A binder for the host attachment protein of an unclassified Caballeronia faces a mixed chemical problem. The target's strands carry hydrophobic side chains interspersed with charged ones, so covering a nonpolar patch also means accommodating charges that would otherwise be surrounded by water. The binder here is a nanobody (VHH).

Target sequence: MTAITWVLAADDSRARIFETRGLKLDLRQIEELRNPAPRAPQSNERDRQFAKTVAEMLERSRVNHRFDRLRLAVEPRFLGTLREYLSIEIQKLVHEDASEDSAGMSARRPF

Starting nanobody: QVQLQESGGGLVQPGGSLRLSCAASGTTVRYSVLGWYRQAPGKERELVASIVDPEFTGYAESVEGRFTISRDNVKNTLYLQMNSLKPEDTAMYYCRDFVRQSWGQGTQVTVSS

Here is the predicted structure of the unmutated complex.
């Protein structure tokens, strides 16, 4: 059984899901979410609502067994917001990422 | 306004090496999913290598062990080191930012005696 990896690539305006099987990255875009709210410099609620939408999509997909592993390629400010809404189960599926200098935004930190 | 500019292509003999570069602006390579594609005449564009981070890379079977994808977050540049080149590697090579769905204009690699 080949493990299915999802890569979430996202910022405050857009989230895209890429899927691959195994360790060779034959990345295929399978999902795209767009933030319907216009960008505004001081709109924390806009970002929180989109982060909640993205997190809910990930949780639905996990419950439906659509992926085995998850990698995050998320803009740092949005990642901070997104983490507030990720379920414990989703956090357990995120691959450890030592390549991003574990002090920053990646790797098996407080997941 | 994302711009990707490839360079480093050229004519090389079989067994030779080239390093392709993709300079990016309007996007940050550190926070993106990036890849190299190639397209030979009469064929579909195919993914050759991809990178999410330095420890999460992928390669087409035909190039595995010969090509290495990397990025330099300071220079905001994606690289493809191509070693042991074969005539079948002849193609136009493109870099792609998967997040922005942006392509560069391409750089030609020709491997010929």
């Amino acid at each position: 059984m080949t493990a299915i990896t999802w890569v979430l690539a996202a910022d405050d305006s857009r989230a895209r899901i890429f899927e691959t099987r195994g360790l060779k990255l034959d990345l295929r875009q399978i999902e795209e979410l767009r933030n319907p709210a216009p960008r505004a410099p001081q709109s924390n609620e806009r970002d929180r609502q989109f982060a909640k939408t993205v997190a809910e999509m990930l949780e639905r997909s996990r419950v439906n067994h659509r992926f085995d592993r998850l990698r995050l390629a998320v803009e740092p400010r949005f990642l901070g917001t997104l983490r507030e809404y990720l379920s414990i189960e989703i956090q357990k599926l995120v691959h450890e990422d030592a390549s991003e200098d574990s002090a920053g935004m990646s790797a098996r930190r407080p997941f | 306004q994302v711009q990707l500019q490839e360079s480093g292509g050229g004519l090389v003999q079989p067994g030779g090496s080239l390093r392709l570069s993709c300079a990016a602006s309007g996007t940050t390579v550190r926070y993106s999913v990036l890849g190299w594609y190639r397209q030979a005449p009469g064929k579909e564009r195919e993914l050759v290598a991809s990178i999410v981070d330095p420890e999460f890379t992928g390669y087409a079977e035909s190039v595995e062990g010969r090509f290495t994808i990397s990025r330099d977050n300071v220079k905001n540049t994606l690289y493809l080191q191509m070693n042991s080149l074969k005539p079948e590697d002849t193609a136009m090579y493109y870099c792609r930012d998967f997040v922005r769905q942006s392509w560069g204009q391409g750089t030609q690699v020709t491997v010929s005696s």

Every complex described is a computed model, and every binding outcome is a prediction drawn from such models, with nothing measured. Each mutant is built on and compared with the working design, meaning the best so far. Numbering runs sequentially along each chain, without an antibody scheme, and residues belong to the nanobody unless marked as the target's.

## Mutant 1: V52→P

V52→P puts a proline into CDR2. The starting nanobody has no reliable placement on the target, so the valine has no assignable partners. The substitution is predicted to be deleterious, and the placement stays uncertain. Proline may restrict the backbone unfavorably, although no contacts are available to support that idea.

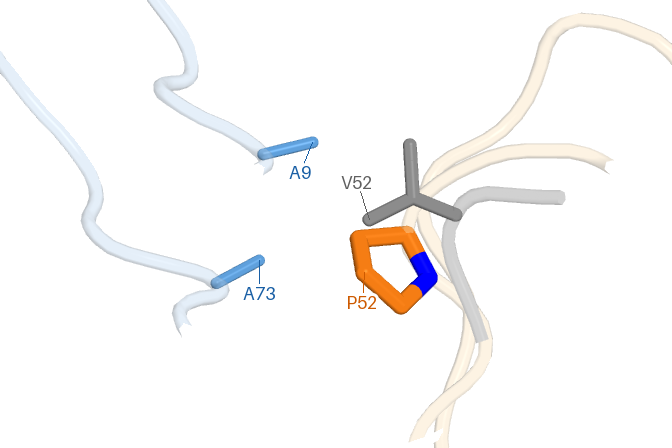
V52→P with the old binder laid onto the new pose, showing the old side chain in gray, the new one in orange, and target A9 and A73 in blue. Throughout, dashed lines are the polar contacts of just the one model drawn; only those that persist from model to model count as bonds in the text.

## Mutant 2: Y31→L

In CDR1, Y31→L trades a tyrosine, whose partners are likewise undefined, for a smaller aliphatic residue. The predicted effect is deleterious. The ring and hydroxyl are gone, but without a dependable pose there is no structural explanation.

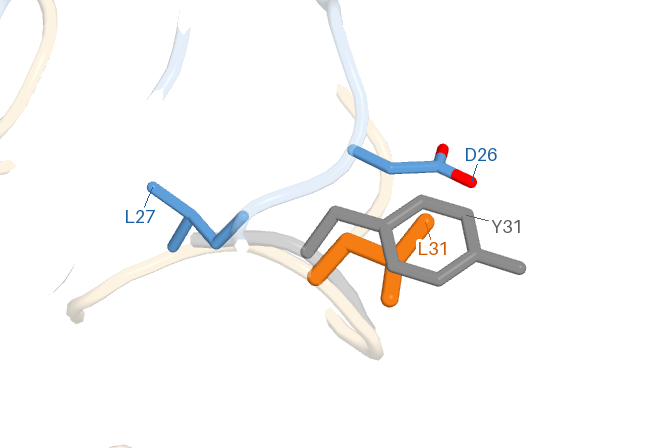
Y31→L near target D26 and L27, with the old binder laid onto the new pose.

## Mutant 3: F56→K

F56→K replaces a CDR2 phenylalanine, also without established contacts, with a flexible, positively charged side chain. This is predicted to be deleterious. The nanobody still finds no clear position, and the starting sequence remains the working design.

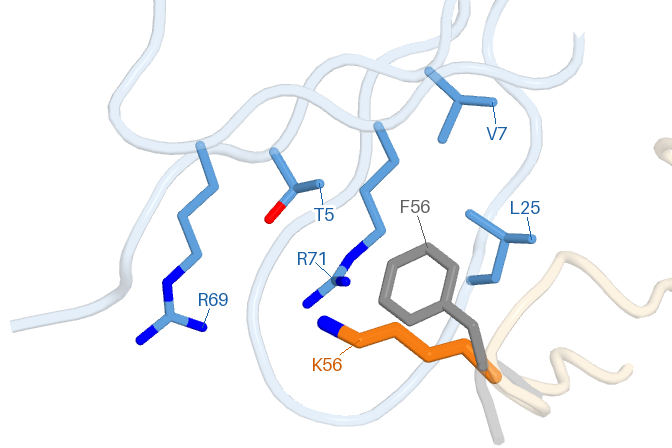
F56→K with target T5, V7, L25, R69 and R71.

## Mutant 4: F56→L

F56→L changes the same phenylalanine to a smaller residue that is still hydrophobic. The substitution is predicted to be strongly beneficial, and this mutant becomes the working design. A credible pose emerges, with L56 resting against target L25 and R71. Arginine has a nonpolar stretch beneath its charged tip, and leucine plausibly fits there better than a rigid ring or a similarly charged lysine.

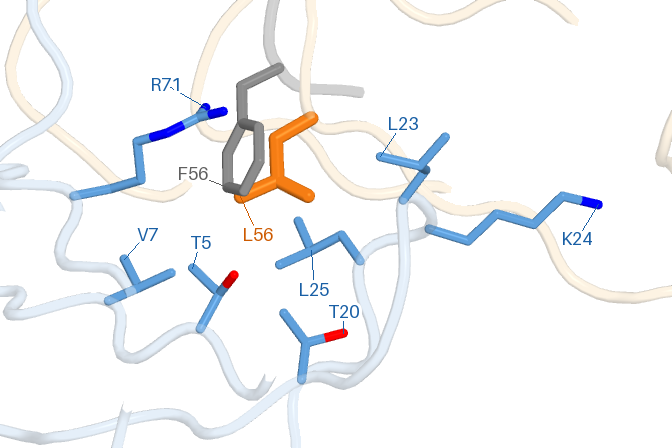
F56→L among target T5, V7, T20, L25 and R71.

## Mutant 5: D53→Y

D53→Y removes a CDR2 carboxylate that forms a salt bridge with target R71 while lying near the like charge of target D97. The prediction is strongly deleterious, and the pose becomes unreliable. The salt bridge probably outweighs the nearby repulsion, though tyrosine's bulk could also contribute.

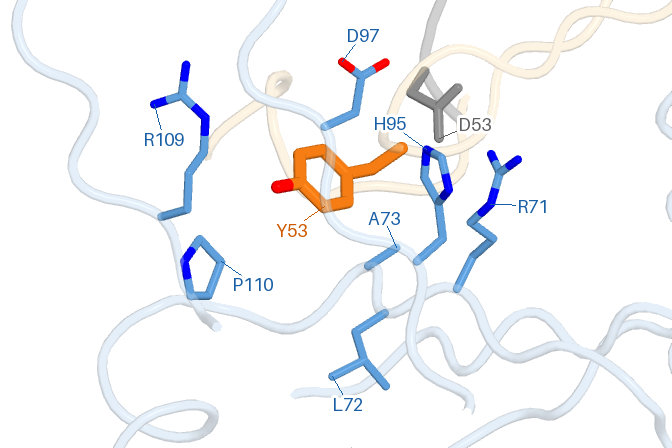
D53→Y near target R71, H95 and D97, with the mutant laid onto the earlier design's pose.

## Mutant 6: Y31→L

Y31→L is now tested in a design where the tyrosine touches target P76 and shares a backbone hydrogen bond with target V74. It is predicted to be deleterious. Leucine still reaches target P76, but the pose shifts and the hydrogen bond disappears. Framework L47 gains target L25, while V52 and L56 lose it and S50 leaves target L27. The tyrosine may therefore help orient the nanobody as a whole.

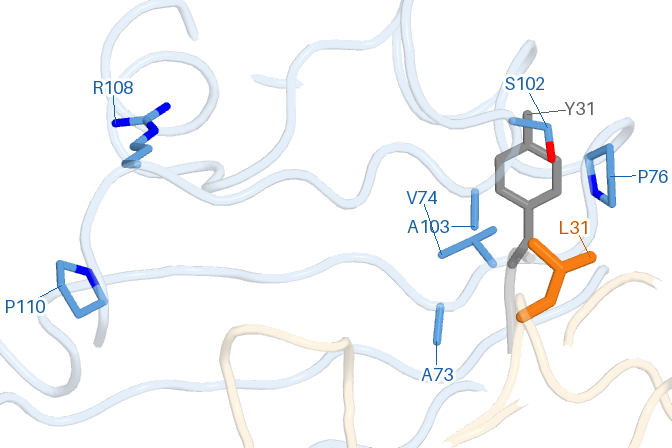
Y31→L beside target A73, V74 and P76.

## Mutant 7: T28→N + V33→I + Q101→R

T28→N + V33→I + Q101→R alters two loops. In CDR1, T28 grazes target P76, and V33 lightly touches target V7, A9, L27 and A73. In CDR3, Q101 hydrogen-bonds to target R14 and R16 and lies against the latter.

Together the substitutions are predicted to be strongly deleterious. N28 has no stable partner, I33 meets target V7 and F18, and R101 hydrogen-bonds to target Q29 but sits near target R16. The shifted pose adds a backbone hydrogen bond between V99 and target R16, yet loses the one at Y31 and the packing of S50 and V52. Repulsion between arginines is a plausible cause, though no substitution is tested alone.

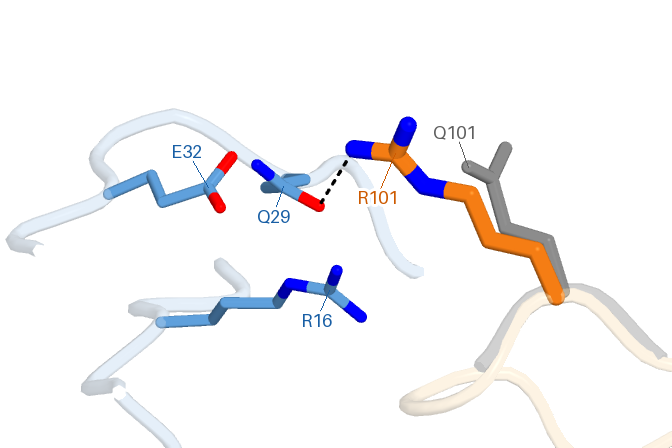
Q101→R near target R16, Q29 and E32, with the old binder laid onto the new pose.

## Mutant 8: S50→V + E55→S + F98→M

S50→V + E55→S + F98→M spans CDR2 and CDR3. S50 lies against target L27, and E55 hydrogen-bonds to target H95 close to the negative target D97. F98 also touches target L27 and makes a backbone hydrogen bond to target R16.

The combination is predicted to be beneficial, and all three are carried forward. In a shifted pose, V50 covers target L25 and L27, and M98 meets target F18. S55 hydrogen-bonds to target R71 and, through the backbone, to target D97. V33, L47 and D53 gain packing, while Y31 loses its backbone bond and V52 and L56 leave target L25. Better hydrophobic coverage and less acid-to-acid repulsion may both help, but the credit cannot be divided.

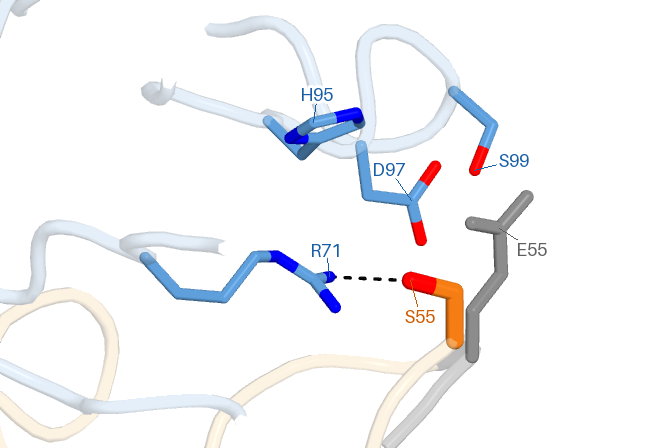
E55→S with target R71, H95, D97 and S99.

## Mutant 9: P54→A + M98→I + Q101→R

P54→A + M98→I + Q101→R changes one CDR2 and two CDR3 residues, which rest on target E100, F18 and R16 respectively. A strongly deleterious effect is predicted. All three keep their partners, and A54 adds a backbone hydrogen bond to target E100, but R101 brings positive charge near target R14 and R16. V33 loses target F18, V99 its backbone bond to target R16, and R100 its salt bridge with target D11. Repulsion, the branched isoleucine or both may be unsettling CDR3.

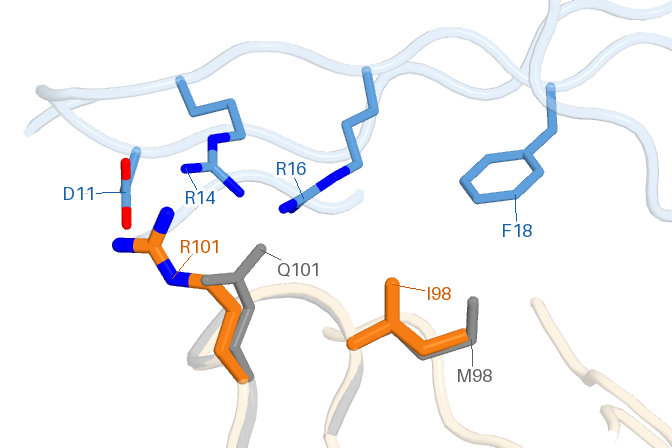
Q101→R and M98→I near target D11, R14, R16 and F18, with the old binder laid onto the new pose.

## Mutant 10: L56→F

L56→F restores the original phenylalanine where leucine now leans on target R71. The reversal is predicted to be strongly deleterious. Yet the ring touches target T5, V7, T20 and R71, and R30 gains a salt bridge with target D101. These contacts do not explain the result, which nevertheless agrees with the earlier preference for leucine.

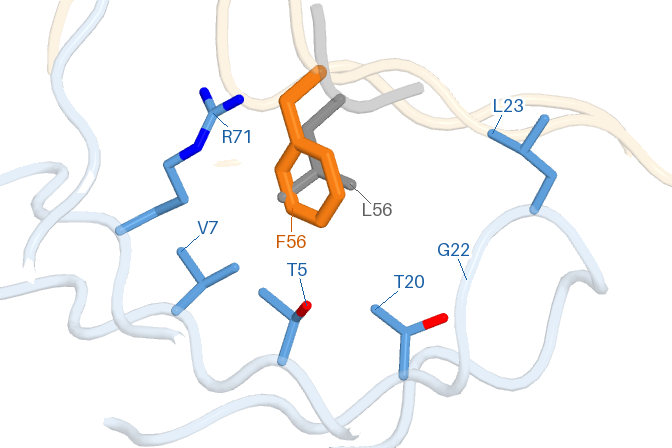
L56→F among target T5, V7, T20 and R71.

## Mutant 11: M98→I

M98→I, on its own, replaces the flexible methionine on target F18 with a side chain that branches next to the backbone. The mutant is predicted to be strongly deleterious. I98 only brushes target R16 and F18. V33 loses target F18, L47 loses target L25, and V99 gives up its backbone bond to target R16, although R30 and Q101 gain polar contacts. Isoleucine's shape seems to disturb packing well beyond its own position.

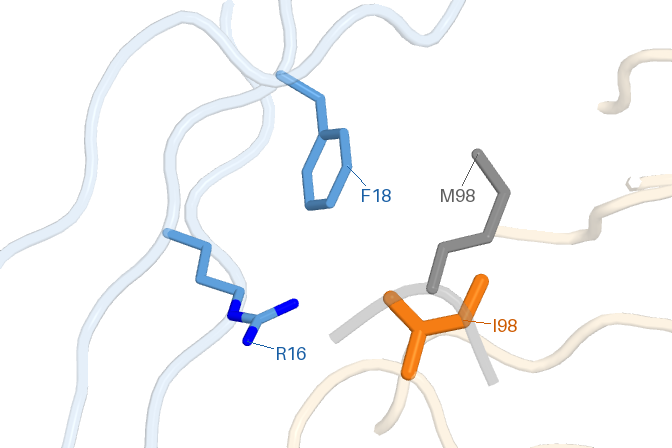
M98→I beside target R16 and F18.

## Mutant 12: Q101→N

Q101→N shortens the CDR3 side chain lying along target R16 by one carbon while keeping its amide. The prediction is deleterious. Asparagine hardly reaches that arginine, and the nanobody's R96 now sits near the same positive charge. Glutamine's extra length probably helps maintain the contact.

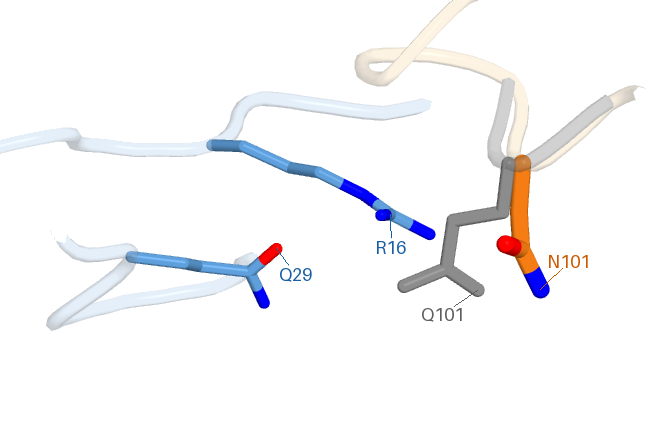
Q101→N with target R16 and Q29.

## Mutant 13: Y59→I

Y59→I replaces a CDR2 tyrosine that only skims target L23, K24 and L25. Predicted to be beneficial, it joins the working design. I59 forms a backbone-to-backbone hydrogen bond with target K24, and R30 gains a salt bridge with target D101. The side chain's role is probably indirect: isoleucine favors an extended backbone, which could present the main chain to this target loop.

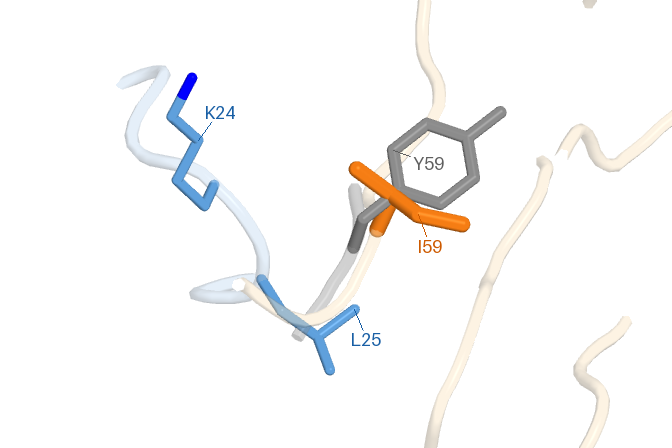
Y59→I next to target K24 and L25.

## Mutant 14: D53→N

D53→N keeps the size but removes the charge of the aspartate that pairs with target R71 and lies against target D97. This is predicted to be strongly deleterious. N53 makes only glancing contact with target R71, D97 and E100. L56 loses target R71 and Y31 loses target V74 and E75, while Q101 gains a hydrogen bond. Since both a close mimic and a bulky tyrosine fare poorly, the negative charge itself likely matters.

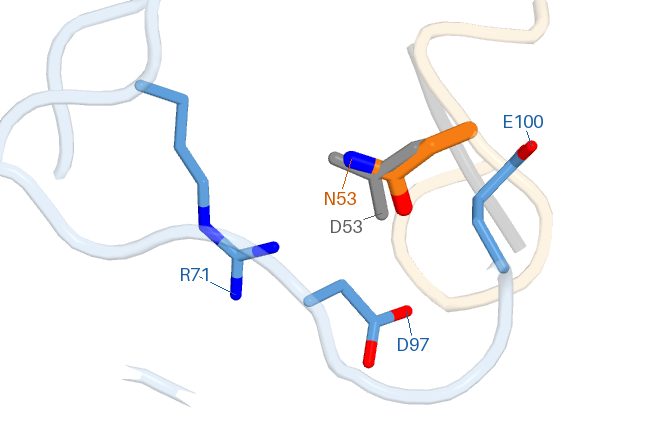
D53→N with target R71, D97 and E100.

## Mutant 15: R30→Y + P54→K + G58→Y

R30→Y + P54→K + G58→Y changes the CDR1 arginine paired with target D101, the CDR2 proline on target E100, and a CDR2 glycine that grazes target K24 and L25. The set is predicted to be strongly deleterious, leaving no trustworthy pose. The lost salt bridge, a looser loop or crowding at the former glycine could each be responsible.

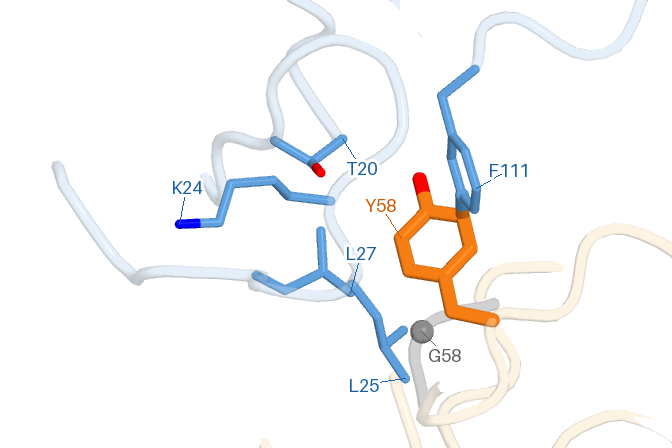
G58→Y near target T20, K24, L25 and L27.

## Mutant 16: V99→T

V99→T swaps a methyl group for a hydroxyl in CDR3, where valine touches target A9 and R14 and makes a backbone hydrogen bond to target R16. The effect is predicted to be beneficial, and the substitution is kept.

T99 preserves that bond and sits against target A9 and A10. V33 gains target A9, R100 settles against target R14, and Q101 hydrogen-bonds to target R16. In exchange, Y31 leaves target V74 and E75, and S55 loses its backbone bond to target D97. Threonine's similar shape and greater polarity may suit this boundary between alanines and arginines.

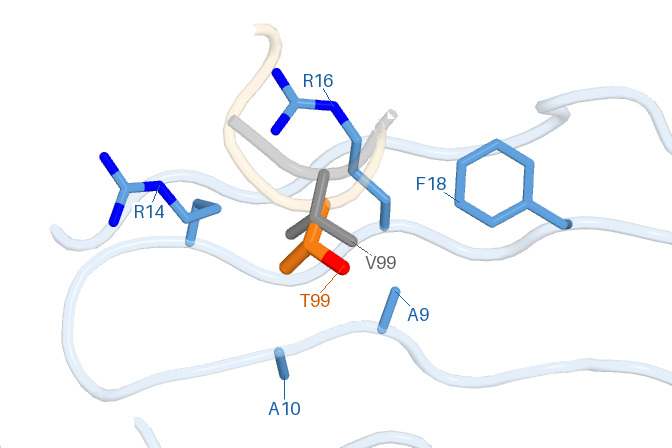
V99→T among target A9, A10, R14, R16 and F18.

## Mutant 17: Y31→S + T57→N + R100→Y

Y31→S + T57→N + R100→Y involves every CDR. Y31 rests on target P76, T57 brushes target K24, and R100 forms a salt bridge with target D11 while lying against the positive target R14. The predicted outcome is strongly deleterious, and the nanobody can no longer be placed reliably. Losing the salt bridge or the ring against proline could account for this, but their effects are not separated.

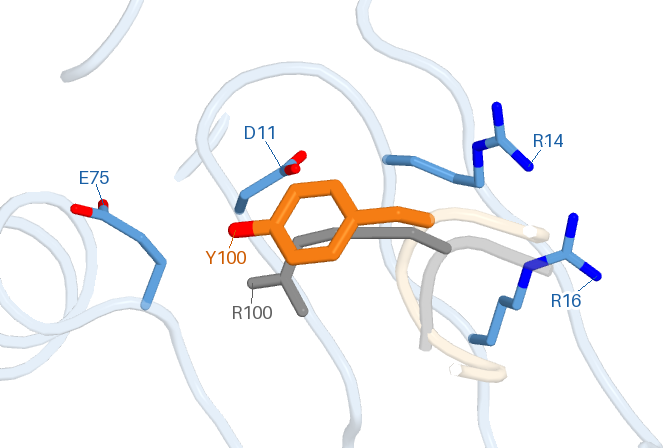
R100→Y with target D11, R14, R16 and E75.

## Mutant 18: V52→W

V52→W puts the largest aromatic side chain where a CDR2 valine meets target V7. It is predicted to be strongly deleterious, with no well-defined pose remaining. There is probably too little room for an indole against this target strand.

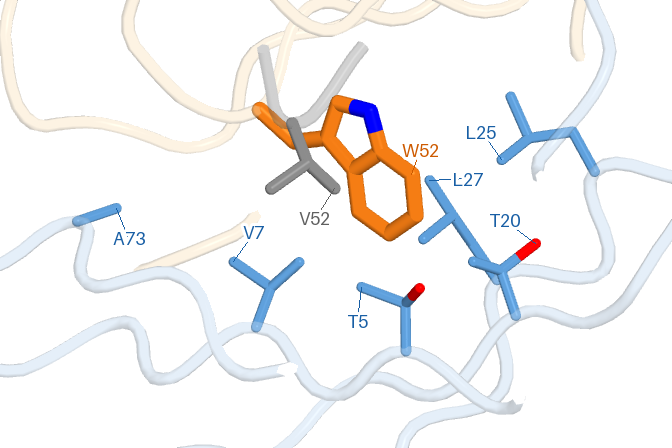
V52→W among target V7, T20, L25, L27 and A73.

## Mutant 19: M98→I

M98→I returns with I59 and T99 in place and methionine still on target F18. In this setting it is predicted to be strongly deleterious. I98 retains target F18, but V33 loses it, L47 moves from target L25 to L27, and I59 loses its backbone bond with target K24. New contacts of V52 with target L25 and L56 with target T20 apparently do not compensate. V33 leaves target F18 in every mutant containing I98, suggesting that methionine helps the two positions share that ring.

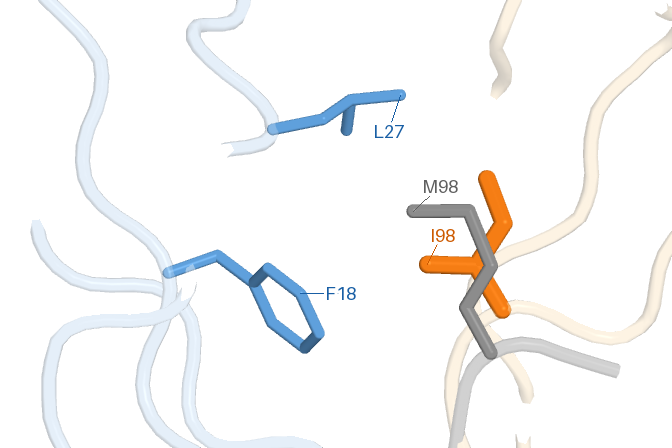
M98→I beside target F18 and L27.

## The resulting design and its lessons

The best design overall is mutant 16, carrying S50→V + E55→S + F56→L + Y59→I + F98→M + V99→T. It is predicted to bind far better than the starting nanobody, and its interface is modeled with confidence.

Final nanobody: QVQLQESGGGLVQPGGSLRLSCAASGTTVRYSVLGWYRQAPGKERELVAVIVDPSLTGIAESVEGRFTISRDNVKNTLYLQMNSLKPEDTAMYYCRDMTRQSWGQGTQVTVSS

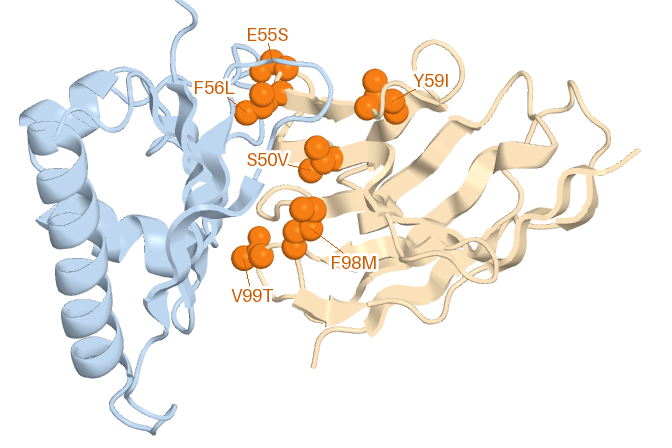
The whole final complex, with the target in pale blue, the nanobody in pale orange, and side chains that differ from the start as orange spheres.

The predictions favor moderately sized hydrophobic side chains over the target's nonpolar patch. V52 meets target V7, V33 and M98 share target F18, and L47 and V50 cover target L25 and L27. Shape matters as well as hydrophobicity, with valine preferred at 52, leucine at 56 and flexible methionine at 98. Tyrosine is favored over leucine at 31, against target P76.

Around that patch, the models favor complementary charges and neutral hydrogen-bonding groups. Target R71 is met by a negative D53, a small polar S55 and the aliphatic L56. R100 pairs with target D11, and framework E64 with target K24. Threonine at 99 and glutamine at 101 suit the surroundings of target R16, while isoleucine at 59 accompanies backbone pairing with target K24.

The predictions disfavor removing the charge at 53, proline or tryptophan at 52, phenylalanine or lysine at 56, isoleucine at 98 and a shorter amide at 101. Arginine at 101, close to target R14 and R16, also looks best avoided, although that evidence comes only from combined substitutions.